# Fitting a nanobody to a high-potential iron-sulfur protein

This site on a high-potential iron-sulfur protein from Betaproteobacteria poses a problem of mixed chemistry. Leucine, alanine and aromatic side chains lie beside an acidic helix and several basic residues, so a binder must cover nonpolar surface without burying polar groups unpartnered.

Target sequence: MPPISRRRLIQIAPLLCAGLANAQSQALLQEDDDEAKATGYHADAAKVDKAKFPKYAAGQTCANCQLYAPDGNKPSGGCALFYGKDVLAKGWCNAWEKKA

Starting nanobody: EVQLVESGGGLVQPGGSLRLSCAASRFPSPILYLYWVRQAPGKGLEWVSEIAVISDLTKYPDSVKGRFTISRDNAKNTLYLQMNSLRPEDTAVYYCAAYVFVRLPGGGGEPVDYRGQGTLVTVSS

Structure prediction before any mutation:
């Protein structure tokens, strides 16, 4: 999958399948990246400040988030919200939604 | 049915300003990003701005940074693009677009991009 950061070809179909994450070609989201700070992303969910993020509950991680795309048994995978970047499976952000 | 309806295009002189609007409705899941793309005559699609719905974080390519401003009004479910200091090379059809994570039956989901019909902006003397 070519790395398409914020610019996506949207013309061909209403379905844009980014595919399951191509883990080897995507940079890891850093906690000090603008989009990480804007959503409260932590690489380790256990370090989330519950006072700042009252939505957080123990057990919520990227690994069980609706938006997470696992990459085999690796500790990281893709995230639909942070497209073009991987996130740690043990991480969390304020967009977390339980996987259905 | 999803709706993205652009308006506000027209003819403007170089150095002028224009504000585009986009009414967004009837999406099957919460929108992750709203954005604008444009297509100049004889060229492919070019991304020109985005806003992350959950955080209101905005981003722009260098070609428009400092001249274009994306914003939205949650109460009216409307996306805007303020275009200042317009140049002839900004002439294009401008499309409003939405990036949505659409849930599938049986769990999971997939990202989908939706695009409006476009509004023409012509920058000419």

All structures and outcomes here are computed, and none has been measured in an experiment. Residues are numbered sequentially along each chain, not by an antibody scheme. Each candidate is made from the incumbent, the best design so far, and compared with it.

## 1. L32→Y and G108→F

Together, L32→Y in CDR1 and G108→F in CDR3 are computed to be strongly unfavorable. In the incumbent, L32 rests against target A80 and L81, and the G108 backbone hydrogen-bonds to target Q66. The candidate has no reliable pose. Tyrosine may crowd the patch, or the loop may need glycine's flexibility, but the effects cannot be separated.

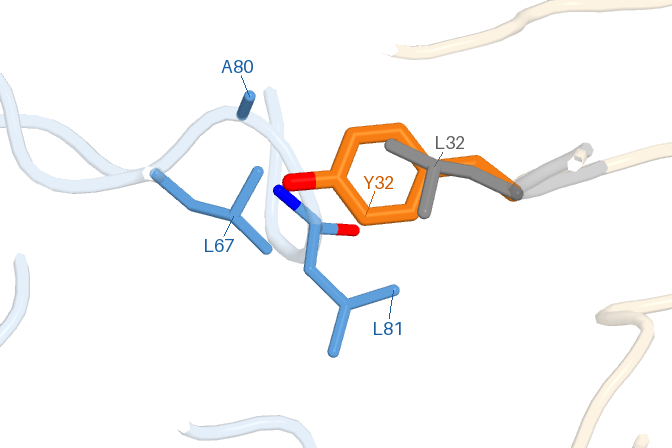
L32→Y is laid onto the earlier pose, with the old side chain gray, the new one orange, and target L67, A80 and L81 blue. Each close-up shows one of several predicted models, with close polar atoms joined by dashes; the text counts only contacts that most of the models share.

## 2. L32→V

L32→V alone is expected to reduce affinity greatly. The model can no longer place the nanobody with confidence. Valine is still nonpolar, but it is shorter and branches nearer the backbone, so it probably cannot reach target A80 and L81 as leucine does.

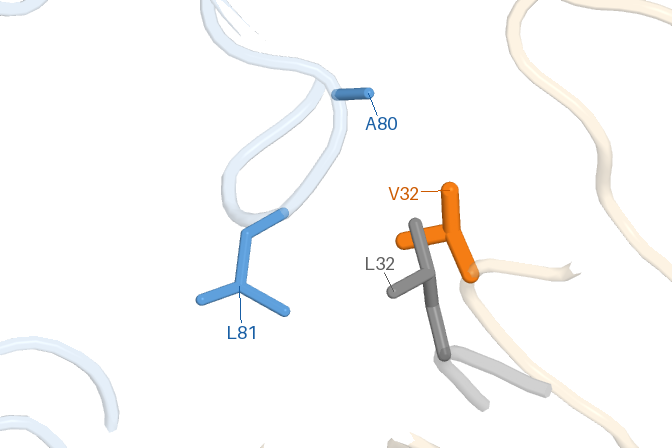
L32→V is shown beside target A80 and L81.

## 3. S55→F

With S55→F in CDR2, the modelled interface deteriorates. Serine touches target A38, whereas phenylalanine spreads across target E35, A38, T39, L81 and F82. The pose shifts, and binder Y33 loses its packing against target L81, as does I54 against target A95. The ring seems to gain contacts at its neighbors' expense.

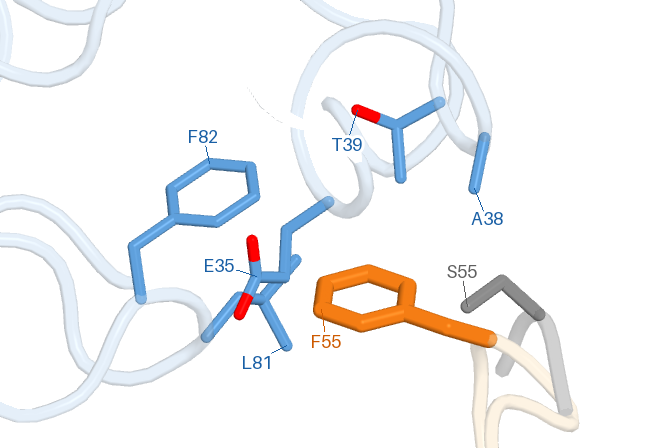
S55→F is shown with target E35, A38, T39, L81 and F82.

## 4. Y99→I and R103→N

The CDR3 mutations Y99→I and R103→N make a candidate far less likely to bind, by the model. Y99 hydrogen-bonds to the target A80 backbone and leans on target Y83, while R103 meets target Q66 and forms a salt bridge with target E97. No dependable pose remains. Losing the hydroxyl, the charge or both could be responsible.

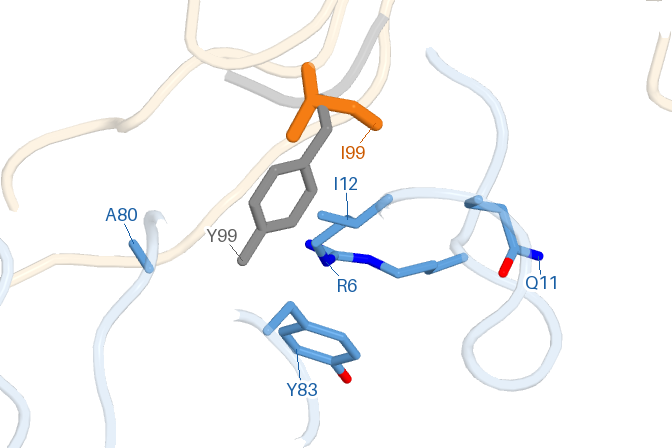
Y99→I is shown with target R6, Q11, I12, A80 and Y83.

## 5. I54→N

I54→N in CDR2 is far inferior by the score. Isoleucine sits against target A95, and with asparagine the placement becomes uncertain. An amide is costly to strip of water, which plausibly makes it a poor partner for alanine's methyl group.

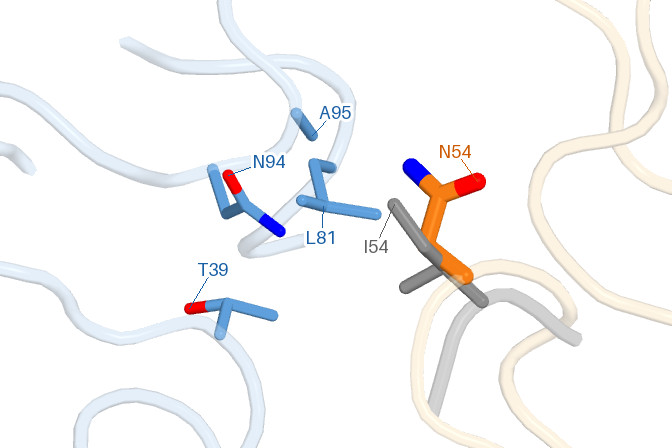
I54→N is shown near target T39, L81, N94 and A95.

## 6. I31→P and P111→T

With I31→P in CDR1 and P111→T in CDR3, the modelled interface improves, and both mutations pass into the new incumbent. Position 31 has no lasting target contact before or after. The pose shifts, and position 111 goes from grazing target L15 and L16 to grazing target A80. Such light contacts do not explain the gain. Altered loop shape is possible, since proline restricts the backbone, but neither mutation can be credited alone.

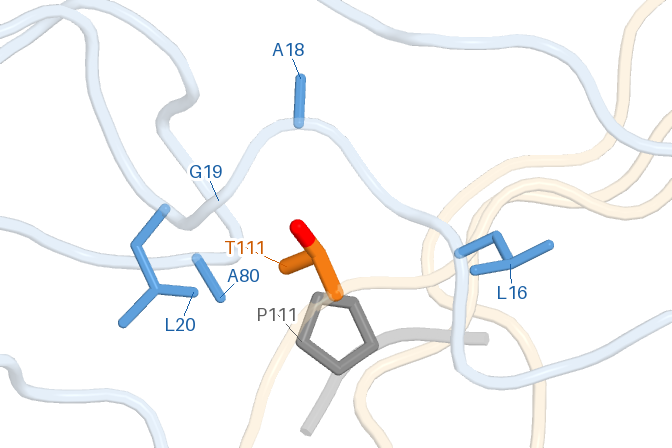
P111→T is shown with target L16, A18, G19, L20 and A80.

## 7. S55→V and Y114→T

Combining S55→V in CDR2 with Y114→T in CDR3 is expected to reduce affinity sharply. S55 lies against target A38, Y114 has no persistent target partner, and the candidate cannot be placed reliably. Valine may crowd the target helix, or the tyrosine may support CDR3 from within.

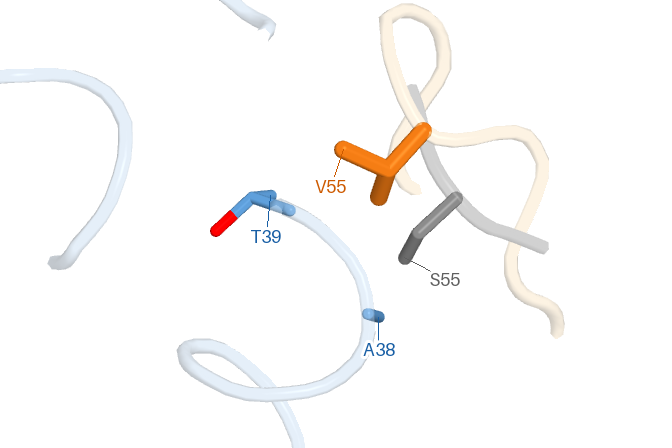
S55→V is shown beside target A38 and T39.

## 8. Y35→T

Y35→T in CDR1 is computed to be highly unfavorable. The incumbent's tyrosine only brushes target I4 and L9, and threonine keeps no stable contact. Elsewhere, binder Y99 loses its hydrogen bond to the target A80 backbone, suggesting that the Y35 ring helps position other binder residues.

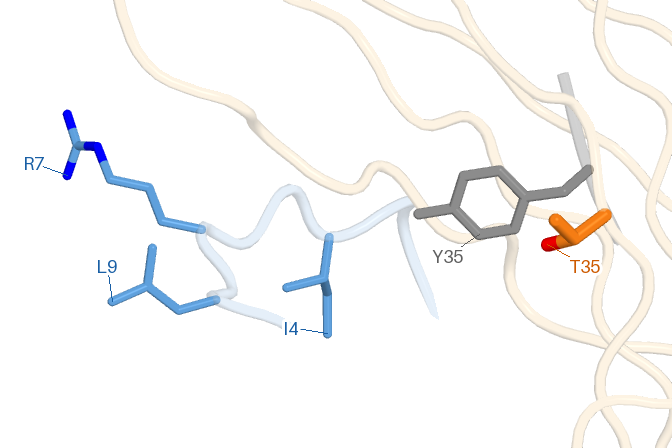
Y35→T is shown with target I4, R7 and L9.

## 9. T111→W

T111→W in CDR3 leaves the nanobody much less likely to bind, by the model. Threonine just reaches target A80, while tryptophan yields no trustworthy pose. The indole may be too large here, as a light contact need not mean spare room.

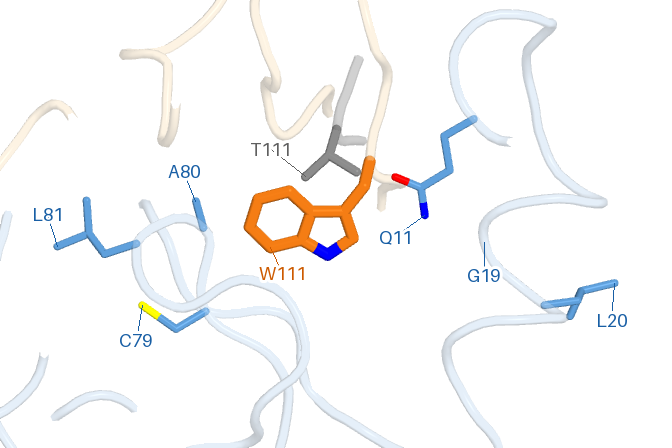
T111→W is shown with target Q11, G19, L20, C79, A80 and L81.

## 10. Y33→W and S55→R

The modelled interface deteriorates severely with Y33→W in CDR1 and S55→R in CDR2. Y33 lies against target M1 and L81 and hydrogen-bonds to the L81 backbone, while S55 meets target A38. The candidate's pose is unresolved. Tryptophan lacks tyrosine's hydroxyl, and arginine brings bulk and charge to a small contact, so either could be the cause.

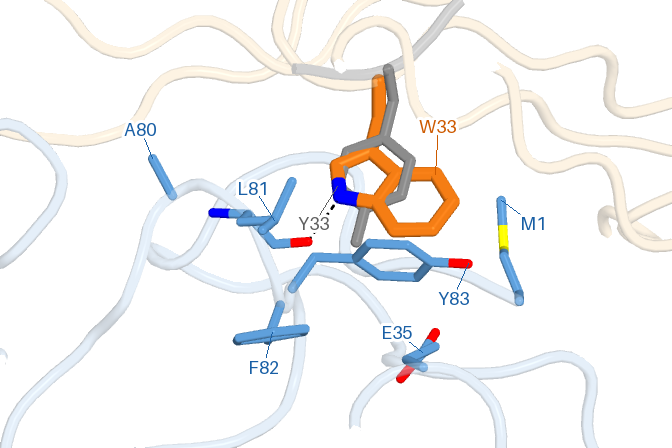
Y33→W is shown with target M1, E35, A80, L81, F82 and Y83.

## 11. S55→T and T111→P

S55→T in CDR2, paired with the CDR3 reversion T111→P, is inferior by the score. T55 still meets target A38, but P111 loses the faint touch on target A80. In the shifted pose, binder Y35 and E110 gain contacts with target I12 and R6, respectively, while I54 leaves target A95 and R103 leaves target Q66. The new contacts apparently do not repay the lost ones.

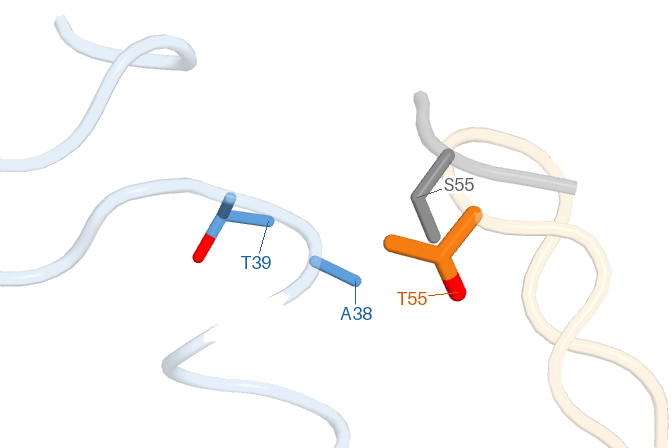
S55→T is shown beside target A38 and T39.

## 12. F101→L

F101→L in CDR3 is expected to reduce affinity substantially. Phenylalanine spans target Q66, L67 and A80, and with leucine the model finds no convincing arrangement. Nonpolar character alone seems insufficient, and the broad, flat ring probably matters.

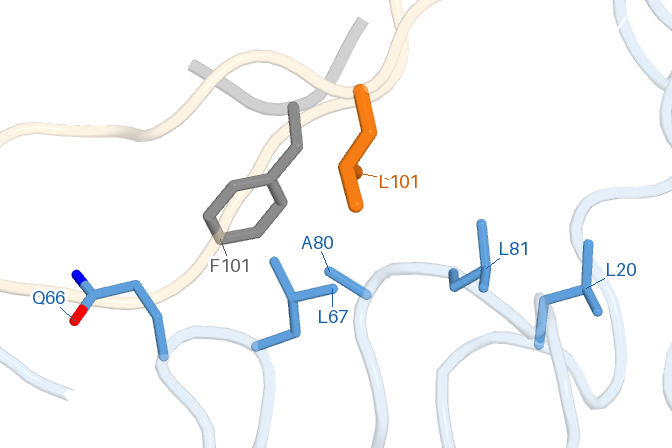
F101→L is shown with target L20, Q66, L67, A80 and L81.

## 13. P31→I and G109→S

The CDR1 reversion P31→I, together with G109→S in CDR3, is computed to be very unfavorable. Neither position holds a target contact in either design, yet the pose moves and binder R103 parts from target Q66. An effect on loop conformation is plausible, though it cannot be assigned to one mutation.

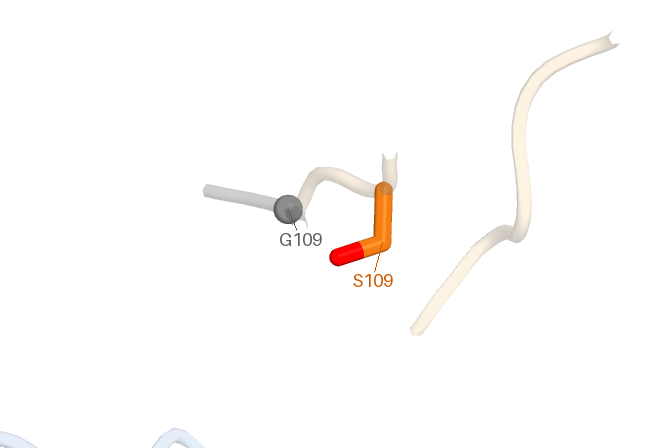
G109→S is shown with no target residue near enough to draw.

## 14. V112→Y

With V112→Y in CDR3, the candidate is less likely to bind, by the model. The pose shifts, but neither side chain engages the target consistently, so the contacts leave this result unexplained.

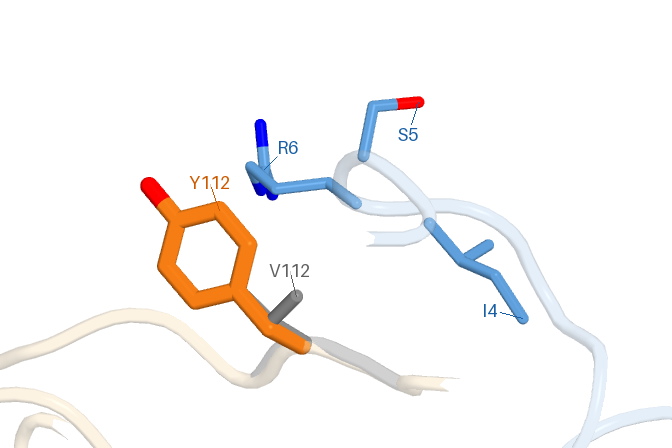
V112→Y is shown with the old binder laid onto the new pose, near target I4, S5 and R6.

## 15. I54→L and Y99→R

I54→L in CDR2 with Y99→R in CDR3 is markedly inferior by the score. The incumbent's I54 touches target A95, and its Y99 hydrogen-bonds to the target A80 backbone. The candidate has no credible pose. Leucine changes the branching and arginine replaces a rigid ring with a flexible, charged chain, and either might spoil the fit.

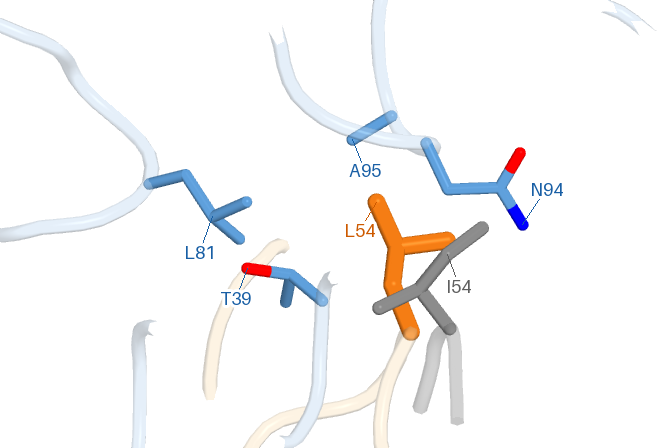
I54→L is shown near target T39, L81, N94 and A95.

## 16. A52→M

A52→M in CDR2 is expected to enhance affinity greatly, and the candidate becomes the incumbent. Alanine makes no sustained target contact, whereas methionine, in a shifted pose, reaches target E35, T39 and L81. Its flexible, largely nonpolar chain probably fills space between the acidic helix and the L81 loop.

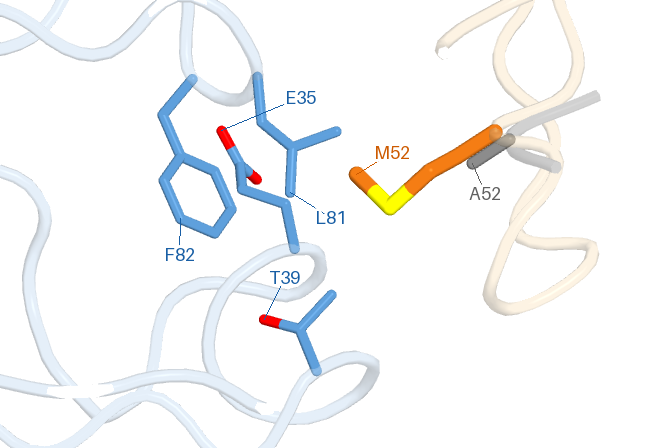
A52→M is shown with target E35, T39, L81 and F82.

## The final design

Candidate 16 is the best overall. It carries I31→P, A52→M and P111→T, is far superior to the start by the score, and has a confidently predicted interface.

Final sequence: EVQLVESGGGLVQPGGSLRLSCAASRFPSPPLYLYWVRQAPGKGLEWVSEIMVISDLTKYPDSVKGRFTISRDNAKNTLYLQMNSLRPEDTAVYYCAAYVFVRLPGGGGETVDYRGQGTLVTVSS

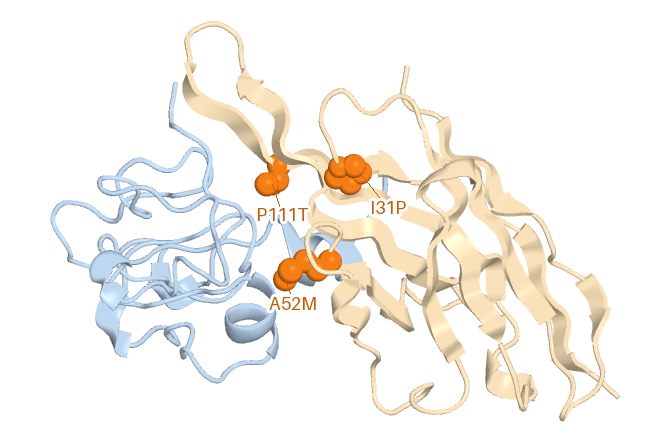
The final complex is shown with the target pale blue, the binder pale orange, and the side chains from I31→P, A52→M and P111→T as orange spheres.

## What this target wants from a binder

The predictions favor close nonpolar cover of the target loop from A80 to Y83. On the binder, that means leucine's reach at 32, an aromatic ring at 101, and a methionine at 52 that links this loop to the neighboring helix. Tyrosines at 33 and 99 add both packing and hydrogen bonds to the target backbone, although each is changed only alongside another mutation.

Around this core, the predictions favor a nonpolar isoleucine at 54, against target N94 and A95, and a small serine at 55, against target A38. Binder L57 lies along the acidic helix, K59 forms a salt bridge with target E35, and R103 rests on target Q66 while hydrogen-bonding to the target K98 backbone. Framework R115 sits near the like charge of target R6, a possible liability that no candidate tests.

The model disfavors bulk at binder positions 55 and 111, a shorter side chain at 32, a polar amide at 54, and loss of the rings at 35 and 101. It prefers P31 and T111 as a pair although they scarcely meet the target, so loop positions with little contact should not be assumed free to vary.